# Designing a minibinder against an Actinoplanes lipoprotein

The target is a lipoprotein from Actinoplanes, or possibly one domain of it.

Target sequence: MLVTALAVAGCDGGKDDVETKTIDDAKAVVQARAESVAGQLGGVLTRPSLLDAPCTGRRGESGGDGVYFIQGGYQVALPAAEHVATAARVRDEWKAAGWTITDNRTIGTTAILAATTPDEFKVHLESTVQGSALALLVYSPCYGSPSGGNHAAWQ

Starting binder sequence: MKVVVDGLELKPLDGRRYIATGPDLPDEVDYVFAIADPDIVPNYAMAFFYDKDGNLLEIKRATVEQ

This is the structural model for those sequences.
């Protein structure tokens, strides 16, 4: 006696929209990207700050589902006289790596450089006000939390 | 557009940069510098806290208010 049961378990959503990743793993990936950028700058990261934040949008409101990204904030020491030339070199390295440059400005000795990576990270370099360092911001793509919870703690 | 961290309103400096200085800061903090990019992250910015010697003390999330 053959009983054919067609039980189709729905796939976890998210491969078409977002990758699933724990917050700790997402922080590790952002840290690794930031360390690679610091290497391009010829420096090291100081005082890393890694914070989760909700991805915005109407689709997140429908699920309430813990779609988030990581904000990484860092500083890399670099003498002010080197900021503009270093940003120009790193811009060219990013272009060669297939990154899309989204901002590239010079205001006096202040350098501003931003890009989106092919894998949807956003990276921003900018001279600090004191001018002895570059601020480095790294934003991950959106991820789904494995638990599916909301990130309501982002007050 | 208003950028706030720890109850401090940061003033526009230029472009995407915001700053707070002066006596309303905690004693150990000389200035607070933030980068806000509403095209990337509409509601949040990263704020950098410096002492009088230019040492980075802390990076915190700032709120961006319209």
């Amino acid at each position: 006696m053959l009983v054919t049961a067609l039980a189709v378990a729905g796939c976890d959503g998210g491969k078409d929209d977002v990758e699933t990743k724990t917050i700790d793993d997402a922080k590790a990936v952002v840290q690794a990207r930031a360390e690679s950028v610091a290497g391009q700058l010829g420096g090291v990261l100081t005082r890393p700050s890694l914070l989760d934040a909700p991805c915005t949008g109407r689709r997140g409101e429908s699920g309430g589902d813990g779609v988030y990204f990581i904000q990484g904030g860092y500083q890399v020491a670099l003498p002010a006289a080197e900021h503009v030339a270093t940003a120009a070199r790193v811009r060219d390295e990013w272009k060669a790596a297939g990154w899309t440059i989204t901002d590239n400005r010079t205001i006096g000795t202040t350098a501003i450089l931003a890009a989106t990576t092919p894998d949807e990270f956003k990276v921003h370099l900018e001279s600090t006000v004191q001018g002895s360092a570059l601020a480095l911001l790294v934003y991950s793509p959106c991820y789904g939390s494995p638990s599916g919870g909301n990130h309501a703690a982002w007050q | 557009m208003k950028v706030v961290v720890d109850g401090l309103e940061l003033k526009p400096l230029d472009g995407r940069r915001y700053i707070a200085t002066g006596p309303d800061l905690p004693d150990e903090v000389d200035y607070v510098f933030a980068i806000a990019d509403p095209d990337i992250v509409p509601n949040y910015a990263m704020a950098f806290f410096y002492d009088k010697d230019g040492n980075l003390l802390e990076i915190k999330r700032a709120t961006v208010e319209q």

Every structure and binding outcome here is predicted by a computational model rather than measured.

## Step 1

Q: Binder loop residue L56 packs against target R47 and Q75, and its backbone hydrogen-bonds to R47. What is the expected outcome of L56M relative to the starting design?

A: Binding is likely impaired, and the change is dropped. The variant has no reliable placement on the target. Methionine is also hydrophobic, so leucine's branched shape may be what matters.

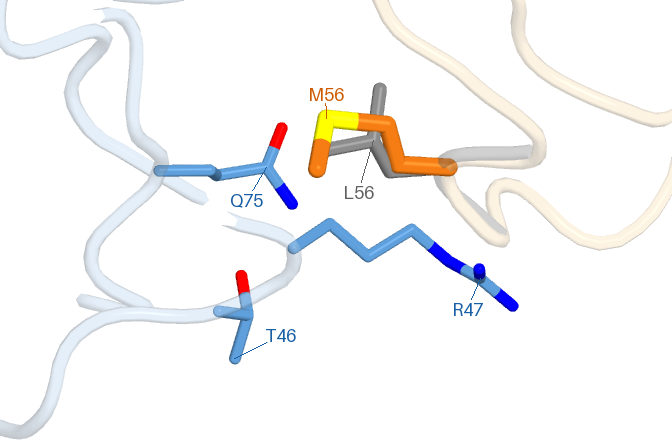
L56M laid onto the earlier pose near target T46, R47 and Q75, with the old side chain gray, the new one orange and target residues blue. Dashes in these pictures mark polar contacts in a single prediction; the text counts only contacts that most of the models share.

## Step 2

Q: Binder G54, in the same loop, only grazes target Q130. Is G54N predicted to be beneficial, detrimental or neutral?

A: Strongly beneficial in the model, making this variant the current lead. N54 rests against target Q130 and hydrogen-bonds to S132. Its small amide probably suits this polar target loop, reaching partners that glycine cannot.

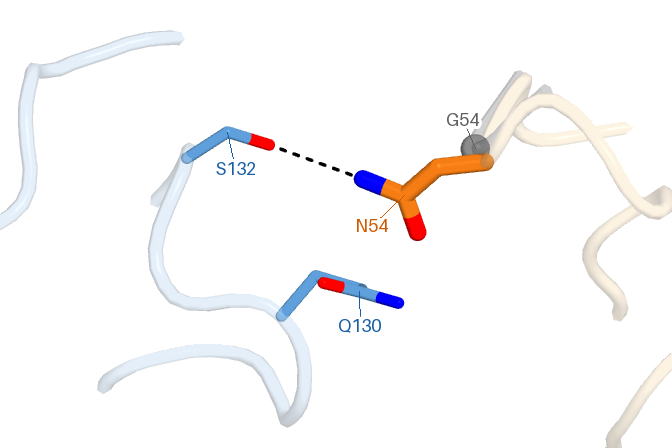
G54N beside target Q130 and S132.

## Step 3

Q: Binder Y50, on strand 5, hydrogen-bonds to target Q75. Does Y50T make the current lead a weaker binder?

A: Yes, much weaker by prediction, so Y50 stays. T50 hardly reaches Q75, and the binder shifts. Binder N54 gains a hydrogen bond to target T128, but packing is lost at target T128, A53 and L137. Threonine's hydroxyl apparently sits too near the backbone to replace tyrosine's.

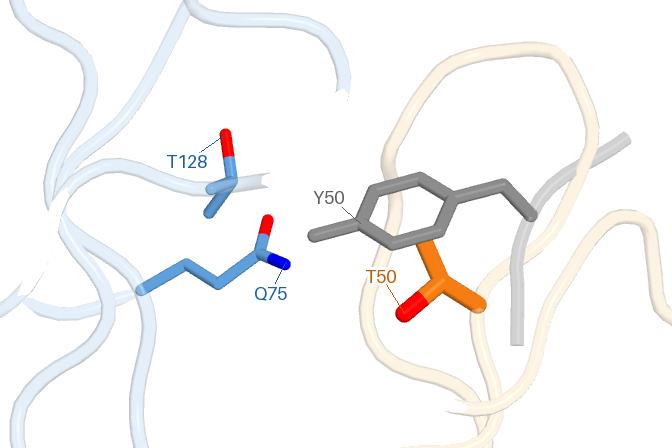
Y50T with target Q75 and T128.

## Step 4

Q: Binder N43 brushes target T56, while binder L56 packs against target R47 and Q75. Might the N43S, L56Q variant be expected to bind more poorly?

A: Yes, far poorer binding is expected, and neither change is kept. No dependable pose emerges. A polar glutamine may pack less well than leucine, but its effect cannot be separated from the serine's.

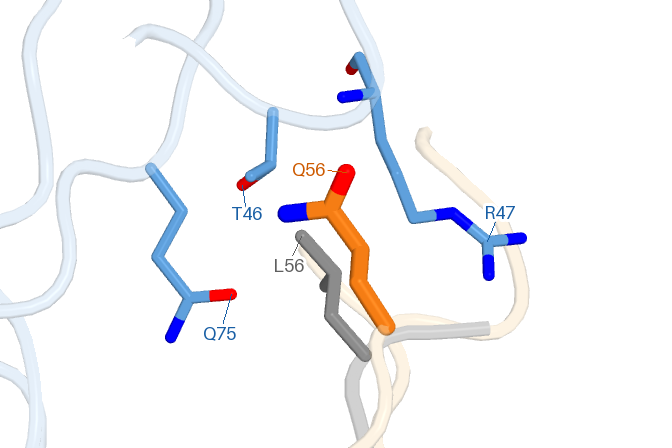
L56Q near target T46, R47 and Q75.

## Step 5

Q: Binder F48, on strand 5, lies against target A135 and L137. What happens to binding with F48R?

A: Predicted binding deteriorates sharply, so F48 stays. The model cannot settle on a complex. Arginine probably fails because it puts a charge on a nonpolar patch that offers nothing to neutralize it.

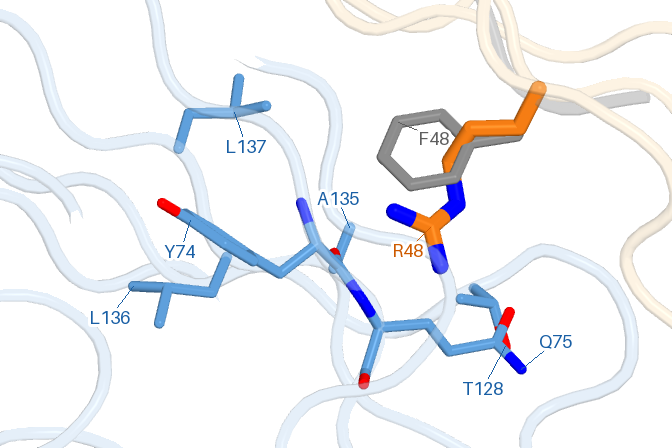
F48R laid onto the earlier pose near target Q75, A135 and L137.

## Step 6

Q: Binder L56 sits against target R47 and Q75. What is the expected outcome of L56R relative to the current lead?

A: Binding is likely much impaired, and the change is discarded. The binder's placement becomes uncertain. Repulsion from target R47 may contribute, but uncharged methionine also does poorly, which suggests a need for leucine's shape.

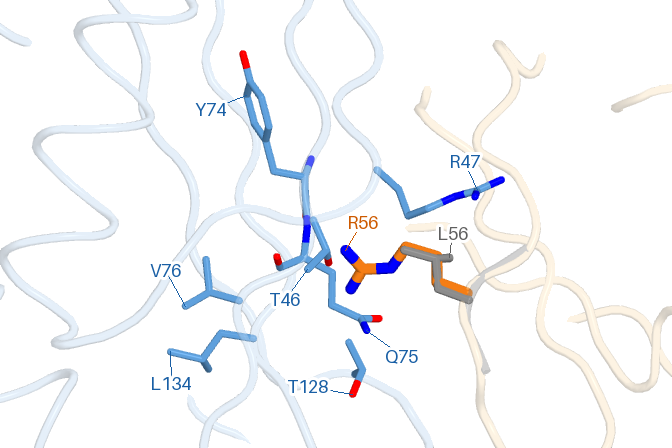
L56R laid onto the earlier pose near target R47, Y74 and Q75.

## Step 7

Q: Binder Y50 makes a hydrogen bond to target Q75. Which label fits Y50N: beneficial, detrimental or neutral?

A: Strongly detrimental, by prediction, so Y50 remains. N50 scarcely meets Q75. Binder I19 gains packing on target V129, but binder N54 loses its bond to S132 and binder Y44 leaves A53. As with threonine, polarity seems insufficient without tyrosine's reach.

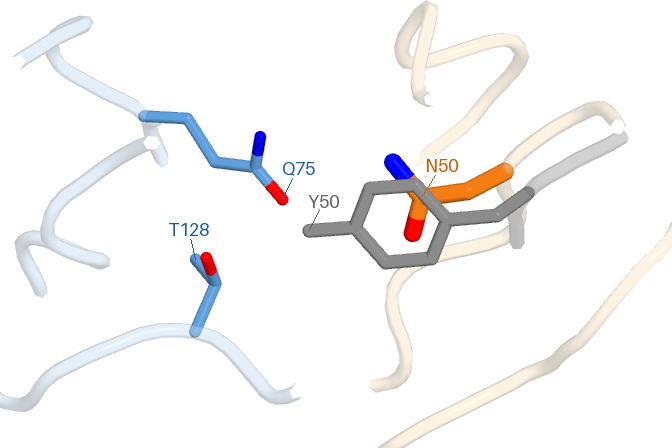
Y50N with target Q75 and T128.

## Step 8

Q: Binder M46, on strand 5, nestles among target L51, Q71 and L137. Does M46Y weaken binding?

A: Yes, the model expects much weaker binding, so M46 is retained. Y46 still meets L51 and Q71 but trades L137 for Y139. A flexible methionine may follow the target's sheet better than a rigid ring can.

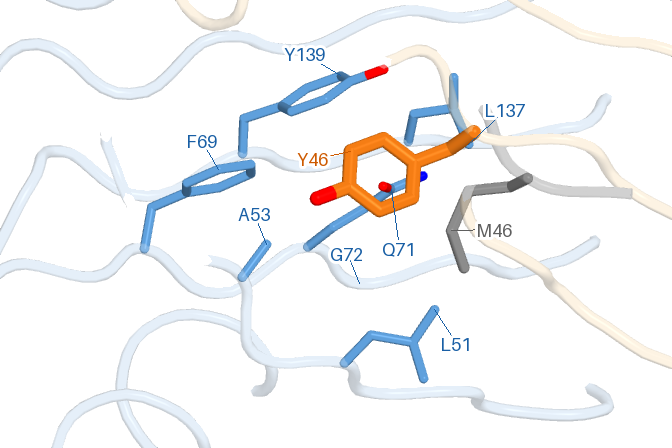
M46Y among target L51, Q71, L137 and Y139.

## Step 9

Q: Binder R17, on strand 3, packs and forms a salt bridge with target E126 and hydrogen-bonds to the S127 backbone. Binder P42 grazes target T56. Might R17I with P42D bind more poorly?

A: Yes, much poorer binding is expected, and both changes are dropped. The model finds no convincing pose. Isoleucine cannot supply arginine's charge or side-chain hydrogen bonds, a plausible cause, though replacing proline could also disturb the binder's loop.

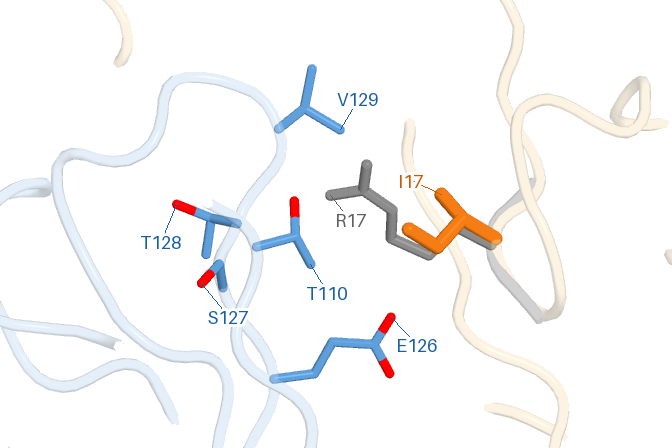
R17I laid onto the earlier pose near target T110, E126 and S127.

## Step 10

Q: Binder loop residue V41 packs against target F69 and Y139. What happens to binding with V41W?

A: Predicted binding stays about level, so the current lead stands. W41 keeps Y139 but exchanges F69 for K122. Binder I19 adds packing on target V129, and binder M46 on G72. The large ring seems to rearrange contacts without a net benefit.

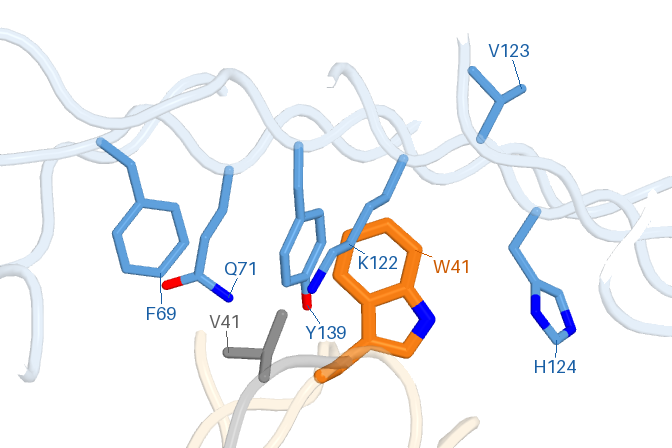
V41W near target F69, K122 and Y139.

## Step 11

Q: Binder L56 contacts target R47 and Q75. Binder I59, on strand 6, packs against target R47, S49, G73 and Y74, with a backbone hydrogen bond to S49. What is the expected outcome of L56Y with I59R?

A: Binding is likely far worse, and neither change is carried forward. No trustworthy complex is predicted. Tyrosine adds bulk and arginine brings positive charge near target R47, so either could be responsible.

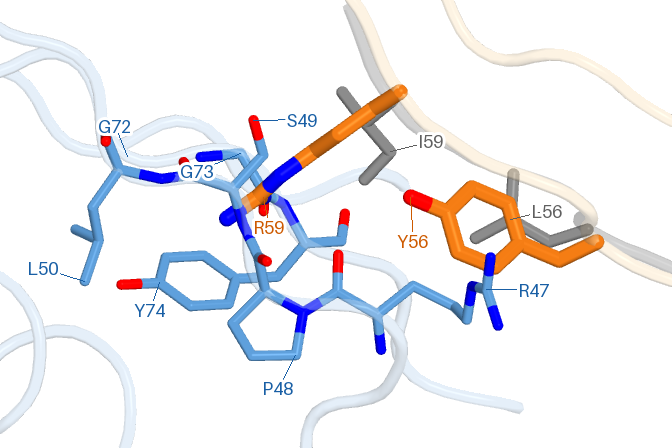
I59R with L56Y, laid onto the earlier pose near target R47, S49, G73 and Y74.

## Step 12

Q: Binder V41 touches the rings of target F69 and Y139. Is V41H beneficial, detrimental or neutral?

A: Strongly beneficial in the prediction, and the variant becomes the current lead. H41 contacts both rings. Binder D37 now packs against and hydrogen-bonds to target H124, and binder I19 meets V129. Histidine's compact ring may suit the aromatic pair better than valine while keeping the F69 contact that tryptophan loses.

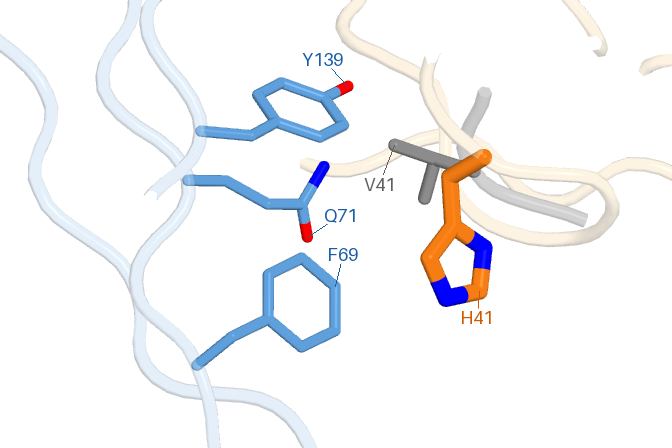
V41H beside target F69, Q71 and Y139.

## Step 13

Q: Binder R61, on strand 6, lies against target L51 and hydrogen-bonds to Q71 and the D52 backbone. Does R61P make a weaker binder?

A: Yes, far weaker in the model, so R61 stays. P61 keeps only the L51 contact. Binder I40 gains a backbone bond to target K122, but binder Y44 loses P54 and its backbone bond to Y139, and binder M46 leaves L51. Proline cannot donate hydrogen bonds and may also distort the strand.

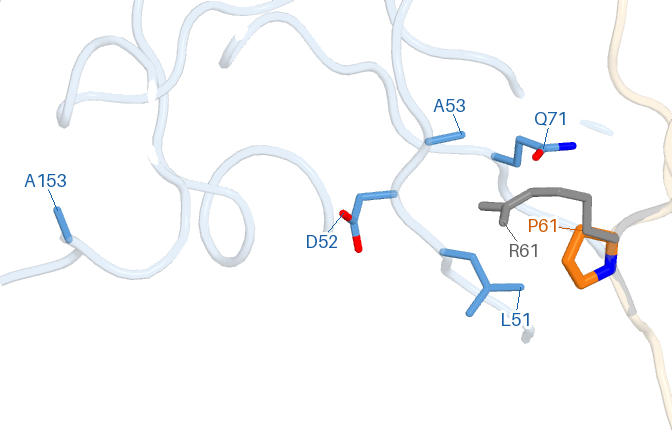
R61P near target L51, D52 and Q71.

## Step 14

Q: Binder R16 forms a salt bridge with target D103 and packs against H124, but lies near the like-charged R105. Binder N43 has no persistent target contact. Might R16N with N43K bind more poorly?

A: No; it is predicted to bind better, and both changes enter the current lead. N16 only skims target D103 and R105, and K43 has no lasting contact. Binder I59 gains packing on target R47, while the bond from binder D37 to H124 and some packing on target K122 and Q71 disappear. Relief of repulsion from R105 may outweigh the lost salt bridge, but neither change is tested alone.

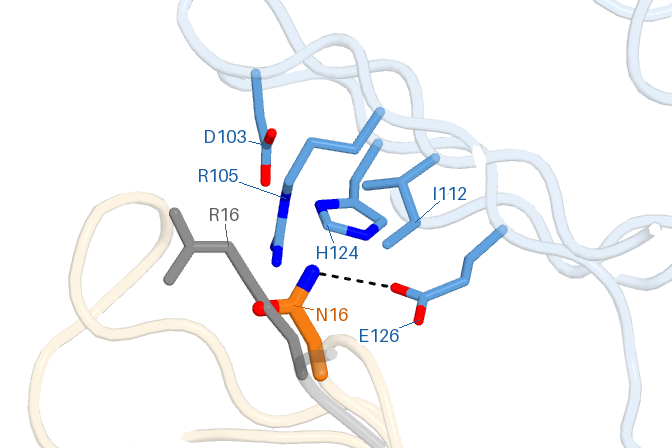
R16N near target D103, R105 and H124.

## Step 15

Q: Binder L57, on strand 6, hydrogen-bonds through its backbone to target R47. What happens to binding with L57N?

A: Computed binding stays roughly level, and the change is not adopted. N57 makes only glancing contact with R47. Leucine's side chain has no clear packing role here, which may explain the tolerance, and the lost backbone bond seems to cost little.

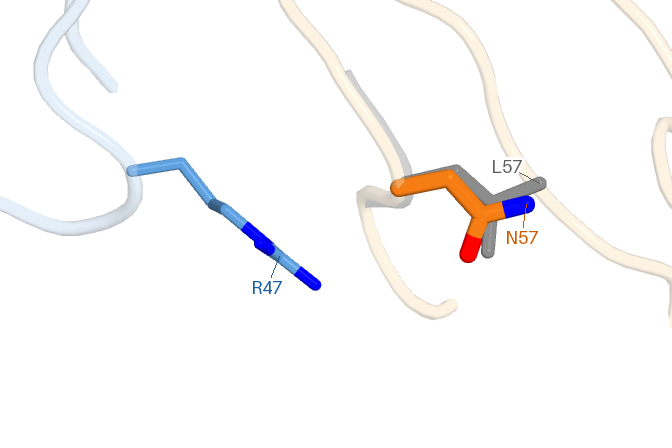
L57N beside target R47.

## Step 16

Q: Binder H41 rests against target F69 and Y139. What is the expected outcome of H41D relative to the current lead?

A: Binding is likely much impaired, so H41 stays. D41 touches Y139 but not F69. Binder I40 gains a backbone bond to target K122, but binder Y44 and A45 lose theirs to Y139 and Q71, and binder I59 leaves R47. A small carboxylate probably suits this aromatic surface less well than valine, tryptophan or histidine.

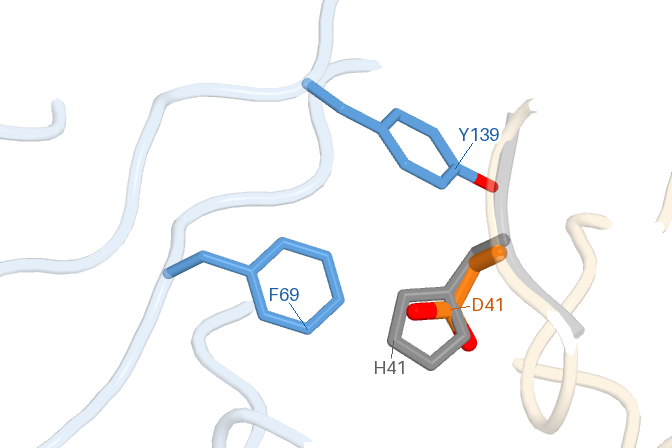
H41D with target F69 and Y139.

## Step 17

Q: Binder A45, on strand 5, makes a backbone hydrogen bond to target Q71, and binder L56 packs against target R47 and Q75. Is A45L with L56Y beneficial, detrimental or neutral?

A: Detrimental, the model predicts, and both are set aside. L45 preserves the backbone bond, while Y56 keeps Q75 but loses R47, as does binder I59. New hydrogen bonds from binder N16 to target R105 and binder D37 to H124 apparently do not compensate. Reduced packing on R47 is a possible cause, though A45L may contribute.

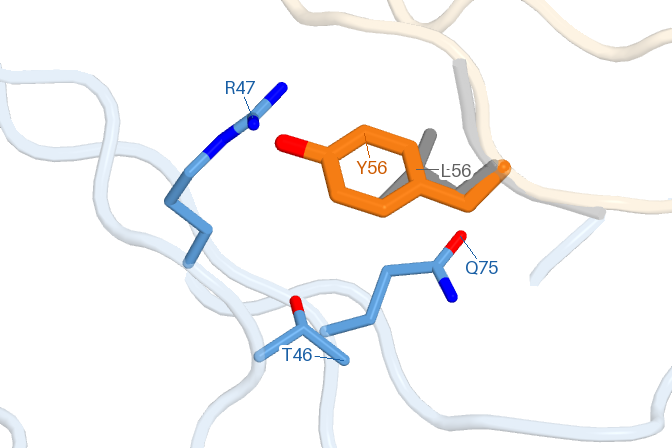
L56Y near target T46, R47 and Q75.

## Step 18

Q: Binder I35, on strand 4, packs against target H124, E126 and L137, and binder L56 against target R47 and Q75. Does I35Y with L56I weaken binding?

A: Yes, predicted binding is much weaker, and the current lead is unchanged. The variant lacks a credible pose. Tyrosine may crowd the target's sheet, and isoleucine branches closer to the backbone than leucine, so either could spoil the fit.

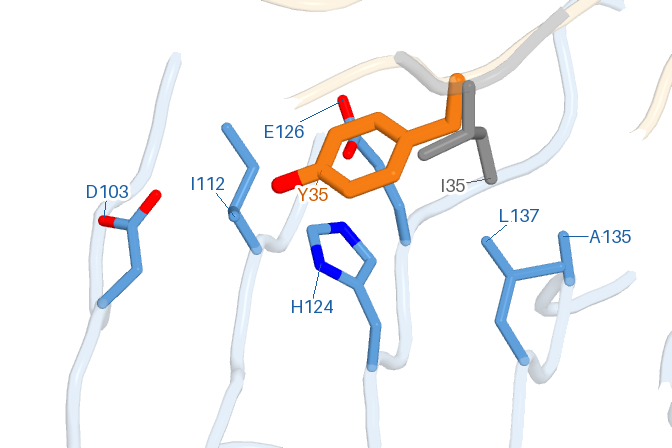
I35Y laid onto the earlier pose near target H124, E126 and L137.

## Step 19

Q: Binder N16 lightly touches target D103 and R105, while binder L56 packs against target R47 and Q75. Might N16Q with L56F bind more poorly?

A: Yes, far poorer binding is expected, so neither is kept. Q16 additionally grazes target H124, F56 retains leucine's partners, and binder Y50 gains packing on Q75. Farther away, binder R17 loses a hydrogen bond to target T110, binder H41 leaves Y139, and binder Y44 leaves F69. The contacts at the changed positions do not explain so large a decline.

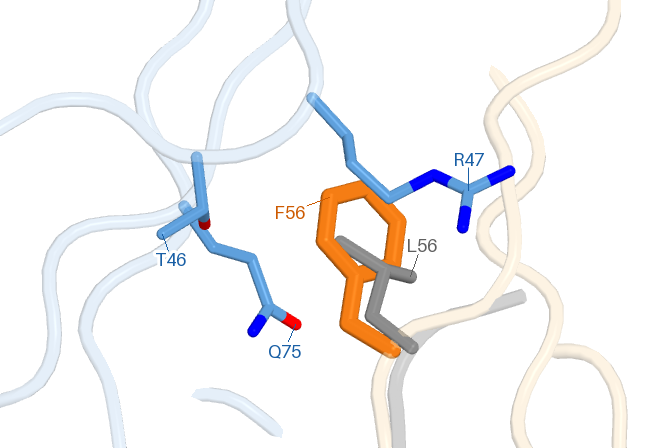
L56F near target T46, R47 and Q75.

## The final design

The best design is the lead from step 14, carrying R16N, H41 in place of V41, N43K and G54N. It is predicted to bind far better than the starting design, with a confidently modelled interface.

Final binder sequence: MKVVVDGLELKPLDGNRYIATGPDLPDEVDYVFAIADPDIHPKYAMAFFYDKDNNLLEIKRATVEQ

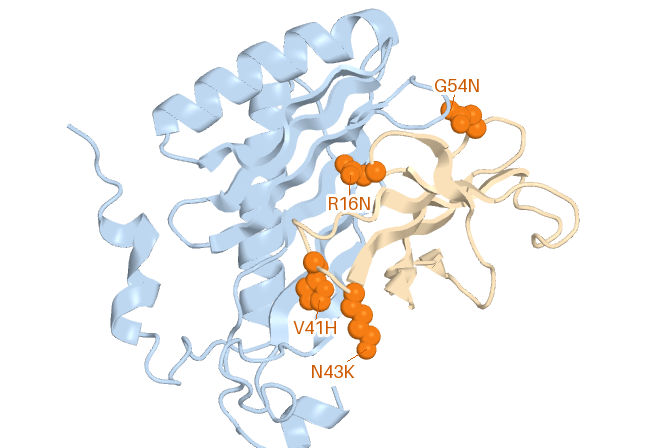
The final complex, with the target pale blue, the binder pale orange and side chains that differ from the start as orange spheres.

## What this target wants from a binder

The predictions favor hydrophobic side chains across the target's sheet. Binder F48 covers target A135 and L137, and the flexible binder M46 fits among L51, Q71, L137 and Y139. Binder I35 and I59 extend this packing, though they are changed only in pairs with other residues. Binder I19, Y31 and F33 around target V129, and binder Y44 against A53, P54 and F69, contribute contacts but are untested.

Polar groups are favored where they reach a partner: binder Y50 to target Q75, binder N54 to Q130 and S132, and binder R61 to Q71 and the D52 backbone. Binder R17 near target E126 and S127 also looks worth keeping. The two large predicted gains come from asparagine at binder position 54 and a compact histidine ring at 41, against target F69 and Y139. Neutral N16 together with K43 helps further, while position 57 tolerates asparagine.

The predictions argue against arginine at binder position 48, aspartate at 41, tyrosine at 46, short polar residues at 50 and proline at 61. They also favor keeping leucine at 56, against target R47 and Q75: every variant that replaces it is predicted to bind worse, although only methionine and arginine are tested alone.